# Antibody Fv design against a Bartonella RelE/ParE family toxin

Target, a type II toxin-antitoxin system RelE/ParE family toxin from unclassified Bartonella: MAYQLTPQAEQDLEEIWHFGAQTWSENQADKYLDELVSVFELISIMPNLAPLRHNFEPPVHIHVHHQHVIIYNLVGENIVIIRILGGKQNWPVLLKELDF

Starting Fv, with heavy (HC) and light (LC) chains each numbered sequentially: VH: EVQLVESGPALVKPTQTLTLTCSFSGFSLSTSPIYVSWIRQPPGKALEWLALILDFSDDEYITYSSSLKTRLTISKDTSKSQVVLTMTNMDPVDTATYYCAREGGYRTGGRYGLALWGRGTLVTVSS VL: QPVLTQPPSASGTPGQRVTISCSGSSSIIGNNYISWYQQVPGTAPKLLIYGDNKRASGVPDRFSGSKSATSASLAISGLQSEDEADYYCAARNNNGEIYYVFGGGTKLTVL

In silico complex, binder last:
Amino acid sequence: MAYQLTPQAEQDLEEIWHFGAQTWSENQADKYLDELVSVFELISIMPNLAPLRHNFEPPVHIHVHHQHVIIYNLVGENIVIIRILGGKQNWPVLLKELDF
Amino acid sequence: EVQLVESGPALVKPTQTLTLTCSFSGFSLSTSPIYVSWIRQPPGKALEWLALILDFSDDEYITYSSSLKTRLTISKDTSKSQVVLTMTNMDPVDTATYYCAREGGYRTGGRYGLALWGRGTLVTVSS
Amino acid sequence: QPVLTQPPSASGTPGQRVTISCSGSSSIIGNNYISWYQQVPGTAPKLLIYGDNKRASGVPDRFSGSKSATSASLAISGLQSEDEADYYCAARNNNGEIYYVFGGGTKLTVL
Repeated sequence: MAYQLTPQAEQDLEEIWHFGAQTWSENQADKYLDELVSVFELISIMPNLAPLRHNFEPPVHIHVHHQHVIIYNLVGENIVIIRILGGKQNWPVLLKELDF
Repeated sequence: EVQLVESGPALVKPTQTLTLTCSFSGFSLSTSPIYVSWIRQPPGKALEWLALILDFSDDEYITYSSSLKTRLTISKDTSKSQVVLTMTNMDPVDTATYYCAREGGYRTGGRYGLALWGRGTLVTVSS
Repeated sequence: QPVLTQPPSASGTPGQRVTISCSGSSSIIGNNYISWYQQVPGTAPKLLIYGDNKRASGVPDRFSGSKSATSASLAISGLQSEDEADYYCAARNNNGEIYYVFGGGTKLTVL
């Protein structure tokens, strides 16, 4: 199973990289980005790594990695990474406002 | 600058266990979330992939060559910035140069390819 | 175990364009990322192409990669004497588990 990112998830990654580069260094930002991409690959190998959360419409899988929440679904034979949001953000509210 | 250096015995007797170490410098391996592989090459022959490891946070992911799976163990020693390969029951046909290599980065380039290789270490299996 | 097949040898003269093929099943080639390596005898392999068609840092633009469902190709345009080396394709599997498979290698001779 392969993975794809939504345009919003691609933007989320760019913002995460930019924040890390400004806060620590470009090297640390690159390292964390590589870590996130590795997590996407592991999700695509084991798509049920996180349980489906039915309290959202549509239901989504939610995986926590350090300071971020990775929100994804299975679409056909692919994993779609919907959003990558900060762990301290009110992501349950943000998700209800998003159009999947 | 990231460098990889393989180390281990140059000579191993048949049936013995080979232990190889891949040492990293330039970036901390303990915080490096990139796949590291072992590859071997018998003299004058093709490259053969052996194993890979990805180790980050509290997780790790490991795969082995299906034909050699029962003989291989790969692990990471984050305190020493090292990846270790163990291969049991060595035989003369296992004589090869052993390489460690790692993938490139997503933003920096070389992801999904082995962007950085060590020089290799020749291991001869002979009585 | 998946197999990638390369011609054992290839040749060309300086200035020519040479193509090296890498054949396999759609499950190992079409569904995966292909990379290419140059190995000068007595040295470690060097990454040329990754992600099917992207050049590694420092690799001249006369090297290019392409892929179809069952075949991948490395093209070298403007062939130079220093291009004489062994060339390997590899598939990086991403379906079900992550691993590499190498082709048998192609010895390129520059005449």

All structures and binding outcomes here are computed predictions, not measurements.

## The heavy-chain loops

Round 1 combines HC F27P, I34L, Y61K and Y112R. HC F27 has no steady contact, HC I34 meets target D34, HC Y61 covers target L42 and I45, and HC Y112 hydrogen-bonds to target Y3 and E41. The variant is predicted to bind far less tightly than the starting design, which remains the current lead. The pose changes, with HC R112 pairing with target D30 and D34. Losing two interface tyrosines may contribute.

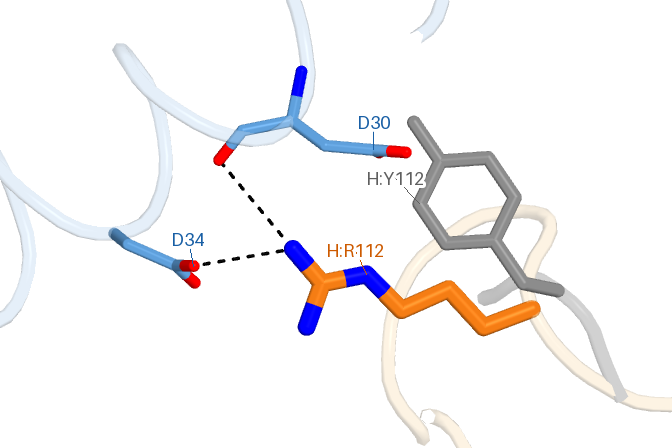
HC Y112R near target D30 and D34, with the old binder overlaid on the new pose (old side chain gray, new orange, target blue). Only one of the repeated predictions is pictured each time, with dashes for its possible hydrogen bonds; the discussion ignores those that don't recur across predictions.

Round 2 tries HC T31K, G105N, R107H and T108Y. In order, the old residues hydrogen-bond to target K31, graze D34, lie against W17 and brush D30. Predicted engagement wanes sharply, and the substitutions are dropped. No reliable pose emerges, so contacts cannot identify the cause.

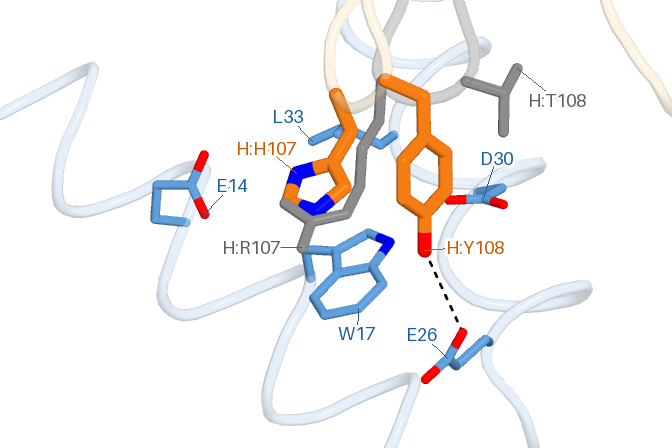
HC R107H and T108Y with target W17, D30 and L33.

Round 3 pairs HC S57P with Y106H. HC S57 hydrogen-bonds to target H66, while HC Y106 covers target L33 and V37 and makes a backbone hydrogen bond to D34. The change seems to hurt predicted binding badly and is discarded. The pose is uncertain. Proline may strain its loop, or histidine may be too polar for that hydrophobic patch.

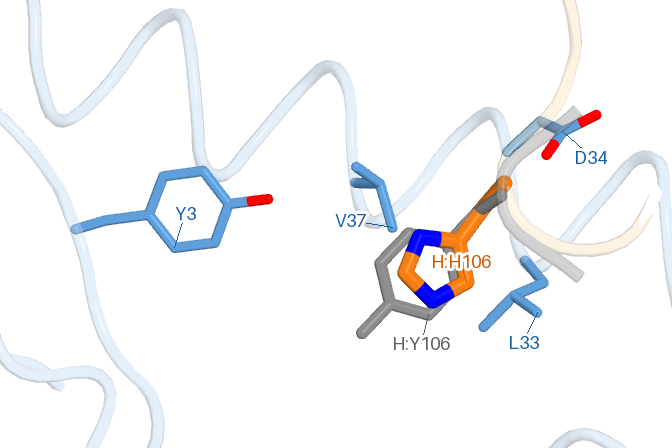
HC Y106H with target L33, D34 and V37.

## LC CDR3 and HC CDR2

Round 4 introduces LC N94L and G96R. Both old residues skim target I45, and LC N94 also grazes target M1 and E41. The call is that predicted binding is up, making this the current lead. Both new residues remain peripheral. LC I98 gains contact with target E41, while HC R111 and Y112 lose polar bonds to it. The contacts do not clearly explain the gain.

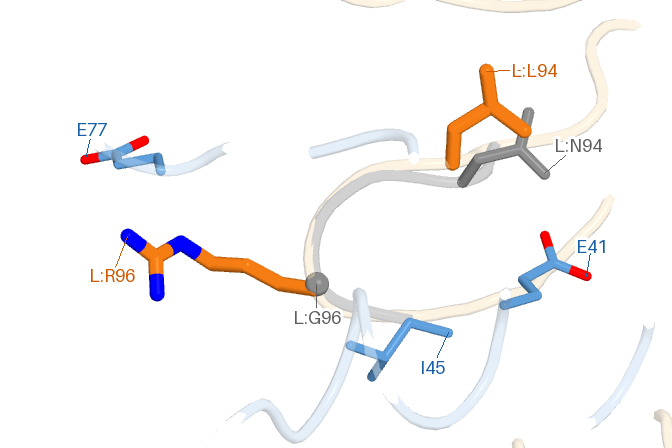
LC N94L and G96R with target E41, I45 and E77.

Round 5 tests HC L54F and R107I. HC L54 brushes target S38, and HC R107 lies along target W17 and L33, forming a salt bridge with D30. Modelled binding falls far short of the current lead, which stands. The pose shifts, HC F54 finds no steady partner, and HC I107 loses target W17 and the salt bridge. Either substitution could be responsible.

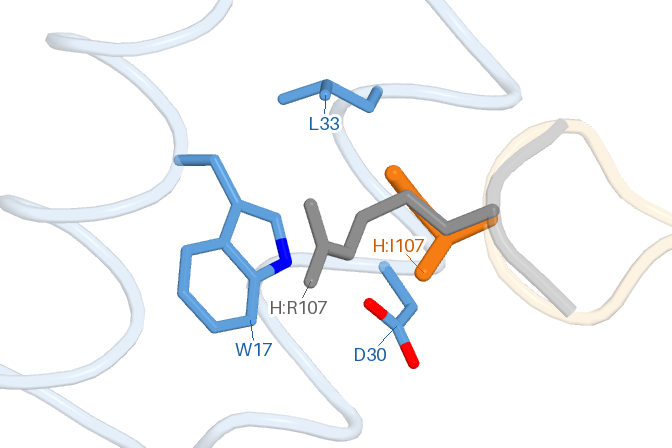
HC R107I with target W17, D30 and L33.

Round 6 makes HC F56V alone, replacing a ring that rests against target V39, L42 and H65. The predicted effect is favorable, and the variant becomes the current lead. HC V56 touches target E35 instead. A compact side chain may seat more easily on this helix, despite the contacts given up.

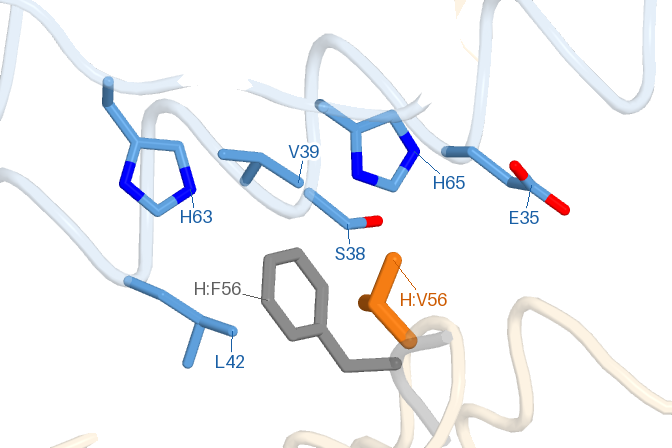
HC F56V with target E35, V39, L42 and H65.

## The target's D30 to E41 face

Round 7 combines HC Y35R, Y61P and Y106L with LC L94F. The tyrosines respectively engage target E41, the L42/I45 pair and the L33/D34/V37 patch, while LC L94 grazes target M1 and E41. The variant is expected to bind far less tightly than the current lead and is set aside. It has no dependable pose, plausibly because three interface rings disappear together.

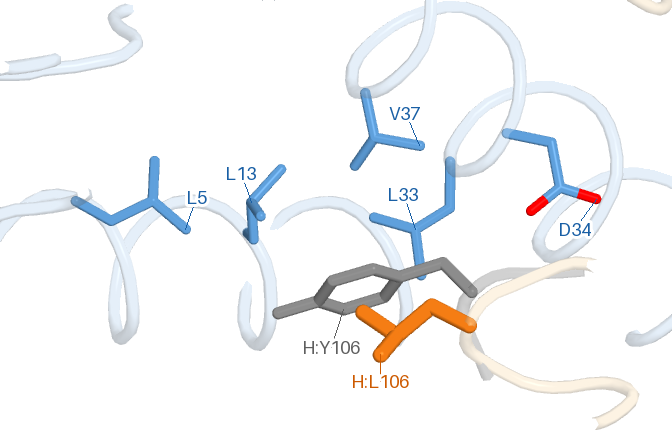
HC Y106L, overlaid on the earlier design's pose, with target L33, D34 and V37.

Round 8 tests HC S32D. The serine hydrogen-bonds to target E35 and, through a backbone contact, to target K31. Predicted engagement wanes, so the serine stays. The aspartate sits close to target E35, suggesting that charge repulsion replaces a useful hydrogen bond.

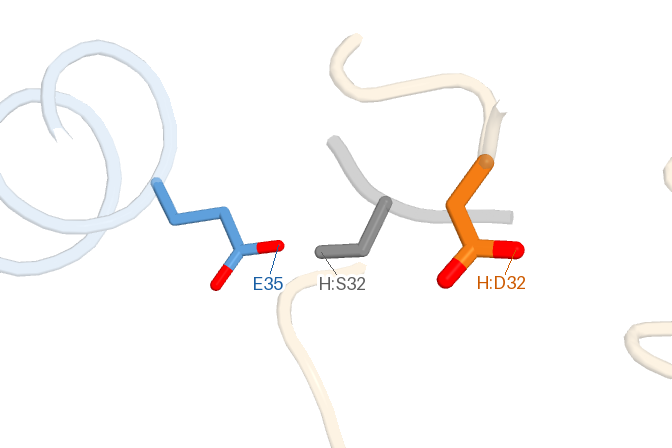
HC S32D beside target E35.

Round 9 pairs HC R107H with LC R92S. HC R107 contacts target W17 and L33, and LC R92 forms a salt bridge with target E41. The change seems to do little to predicted binding and is not kept. HC H107 retains target W17 and hydrogen-bonds to D30. LC S92 loses the bridge, but HC Y112 regains its bond to target E41, perhaps compensating.

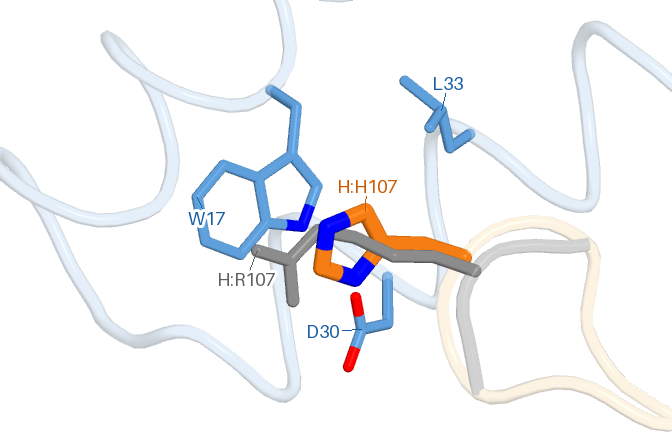
HC R107H with target W17, D30 and L33.

## HC CDR2 and LC CDR1

Round 10 brings HC S57G, D59Y and Y112G with LC N31R. HC S57 hydrogen-bonds to target H66, HC D59 skims target L42, HC Y112 grazes target Y3 and E41, and LC N31 has no steady partner. Predicted binding is up, and all four enter the current lead. HC Y59 covers target L42, L49 and H63, LC R31 just reaches target E77, and the glycines contact little or nothing. Replacing a charge beside the target's leucines plausibly helps, though it is not tested alone.

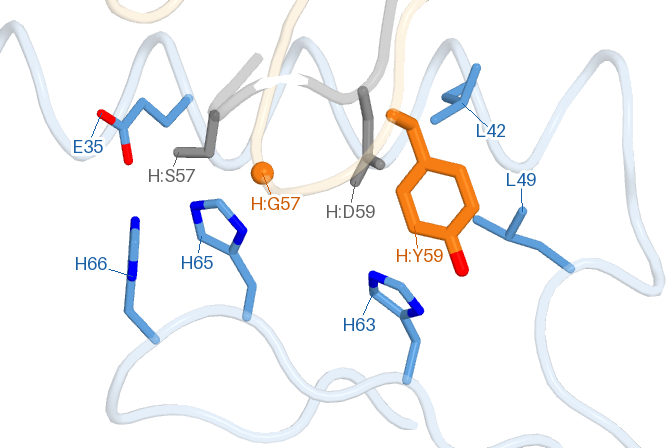
HC D59Y and S57G with target L42, L49, H63, H65 and H66.

Round 11 tries HC Y35H, R102E and G105A with LC R31K. HC Y35 hydrogen-bonds to target E41, HC R102 pairs with target D34, HC G105 brushes target D34 and V37, and LC R31 grazes target E77. In predicted binding, the variant underperforms the current lead and is dropped. HC H35 keeps the hydrogen bond, HC E102 pairs with target K31, HC A105 nestles against target V37, and LC K31 loses contact. HC P33 slips off target D34 and E35, a rearrangement that may outweigh the gains.

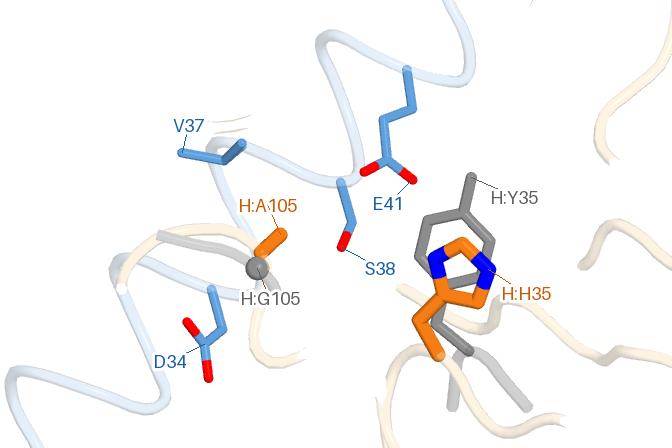
HC G105A and Y35H with target D34, V37, S38 and E41.

Round 12 pairs HC Y59L with G113A. HC Y59 covers target L42, L49 and H63, while HC G113 has no steady contact. The computed effect is favorable, and both join the current lead. HC L59 keeps the two leucines, HC A113 stays out of contact, and LC R31 and Y33 now engage target M1. An aliphatic side chain apparently suffices at HC 59, but either substitution could underlie the gain.

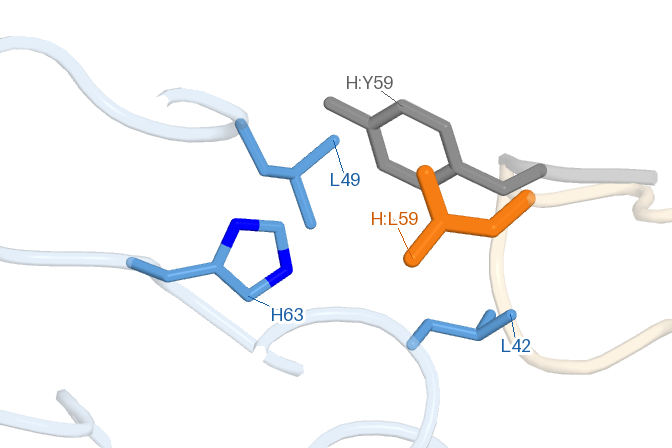
HC Y59L with target L42, L49 and H63.

Round 13 isolates LC R31K. The arginine forms a salt bridge with target E77 and a backbone-to-backbone hydrogen bond with target M1. The variant is predicted to bind about as tightly as the current lead, which is retained. Lysine preserves only the salt bridge, suggesting that either positive residue can serve here.

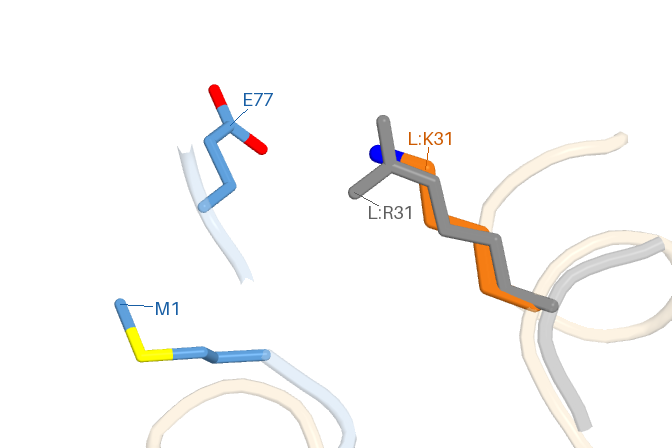
LC R31K with target M1 and E77.

## Around target S38 and E41

Round 14 tests HC Y35I, replacing a hydrogen-bond donor to target E41. Modelled engagement wanes, and the tyrosine stays. Isoleucine only grazes target S38 and E41, and HC S32, V56 and L59 each lose a contact. The tyrosine's reach and hydroxyl probably help position the neighboring loops.

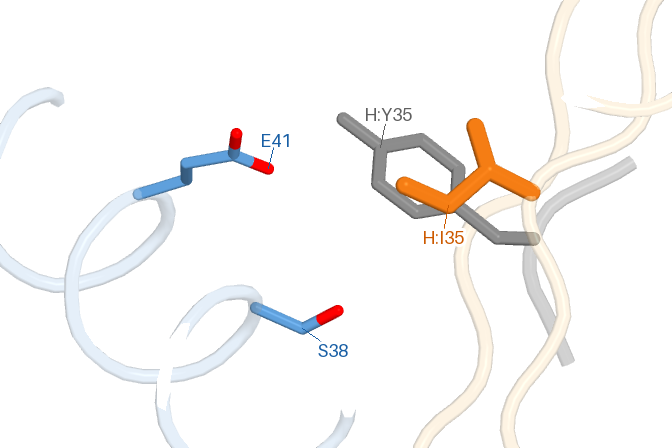
HC Y35I with target S38 and E41.

Round 15 combines HC L54F, Y61R and Y106F with LC L94V. In order, the old residues contact target S38/L42, L42/I45, L33/D34/V37 and A2/E41. The change seems to hurt predicted binding greatly and is rejected. HC F106 preserves the tyrosine's contacts, but HC F54 loses target S38 and L42, HC R61 loses target I45, and LC V94 loses target E41. The damage probably comes from these last three.

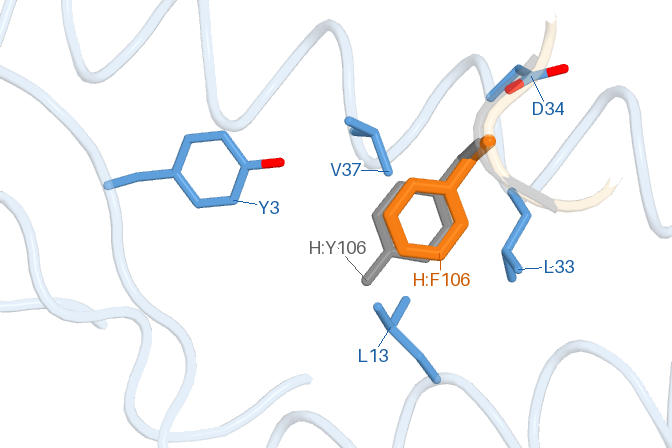
HC Y106F with target L33, D34 and V37.

Round 16 tries HC S32D, L54F and T108S with LC L94F. In order, the old residues engage target E35, S38/L42, D30 and A2/E41. Predicted binding is sharply down, so the current lead holds. HC D32 now pairs with target K31, HC F54 keeps only target S38, HC S108 loses contact, and LC F94 keeps only target A2. LC R31 and Y33 release target M1. The larger rings may disturb the fit, and HC S32D is already unfavorable alone.

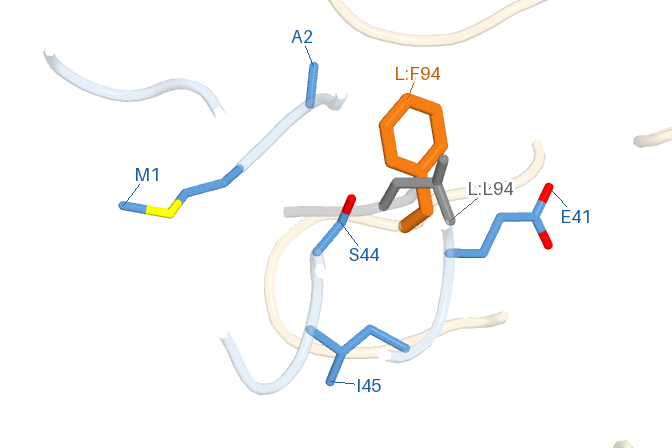
LC L94F with target M1, A2 and E41.

## What the target wants

The best design comes from round 12 and is predicted to bind far better than the start, with a confidently modelled interface. It carries HC F56V, S57G, D59L, Y112G and G113A, plus LC N31R, N94L and G96R.

Final sequence: VH: EVQLVESGPALVKPTQTLTLTCSFSGFSLSTSPIYVSWIRQPPGKALEWLALILDVGDLEYITYSSSLKTRLTISKDTSKSQVVLTMTNMDPVDTATYYCAREGGYRTGGRGALALWGRGTLVTVSS VL: QPVLTQPPSASGTPGQRVTISCSGSSSIIGRNYISWYQQVPGTAPKLLIYGDNKRASGVPDRFSGSKSATSASLAISGLQSEDEADYYCAARNLNREIYYVFGGGTKLTVL

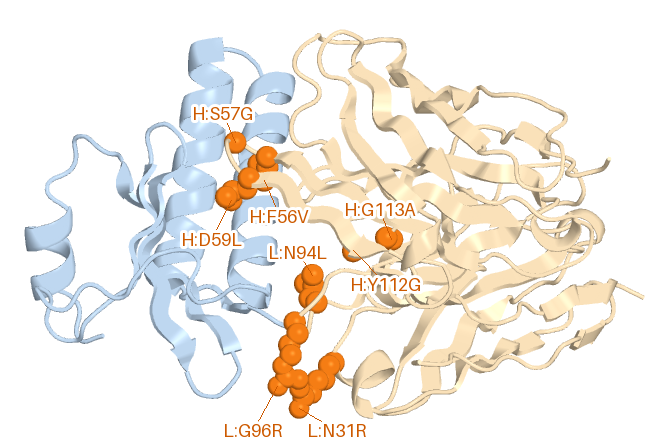
The final complex, with the target pale blue, the binder pale orange and the changed side chains as orange spheres.

The predictions favor hydrophobic coverage of the target's helical face. HC Y106 and R107 cover target W17, L33 and V37. Compact aliphatic residues at HC 54, 56 and 59, together with HC Y61 and LC I98, cover target V39, L42, I45 and L49. LC Y33 and L94 meet the target's N-terminus.

The target's glutamates favor hydrogen-bond donors or positive charges: HC S32 for E35, HC Y35, HC R111 and LC R92 for E41, and arginine or lysine at LC 31 for E77.

The predictions argue most directly against aspartate at HC 32, isoleucine at HC 35 and a return to phenylalanine at HC 56. Every variant carrying HC L54F or replacing HC Y61 or Y106 also fares far worse, although those substitutions appear only in combinations, leaving their individual costs uncertain.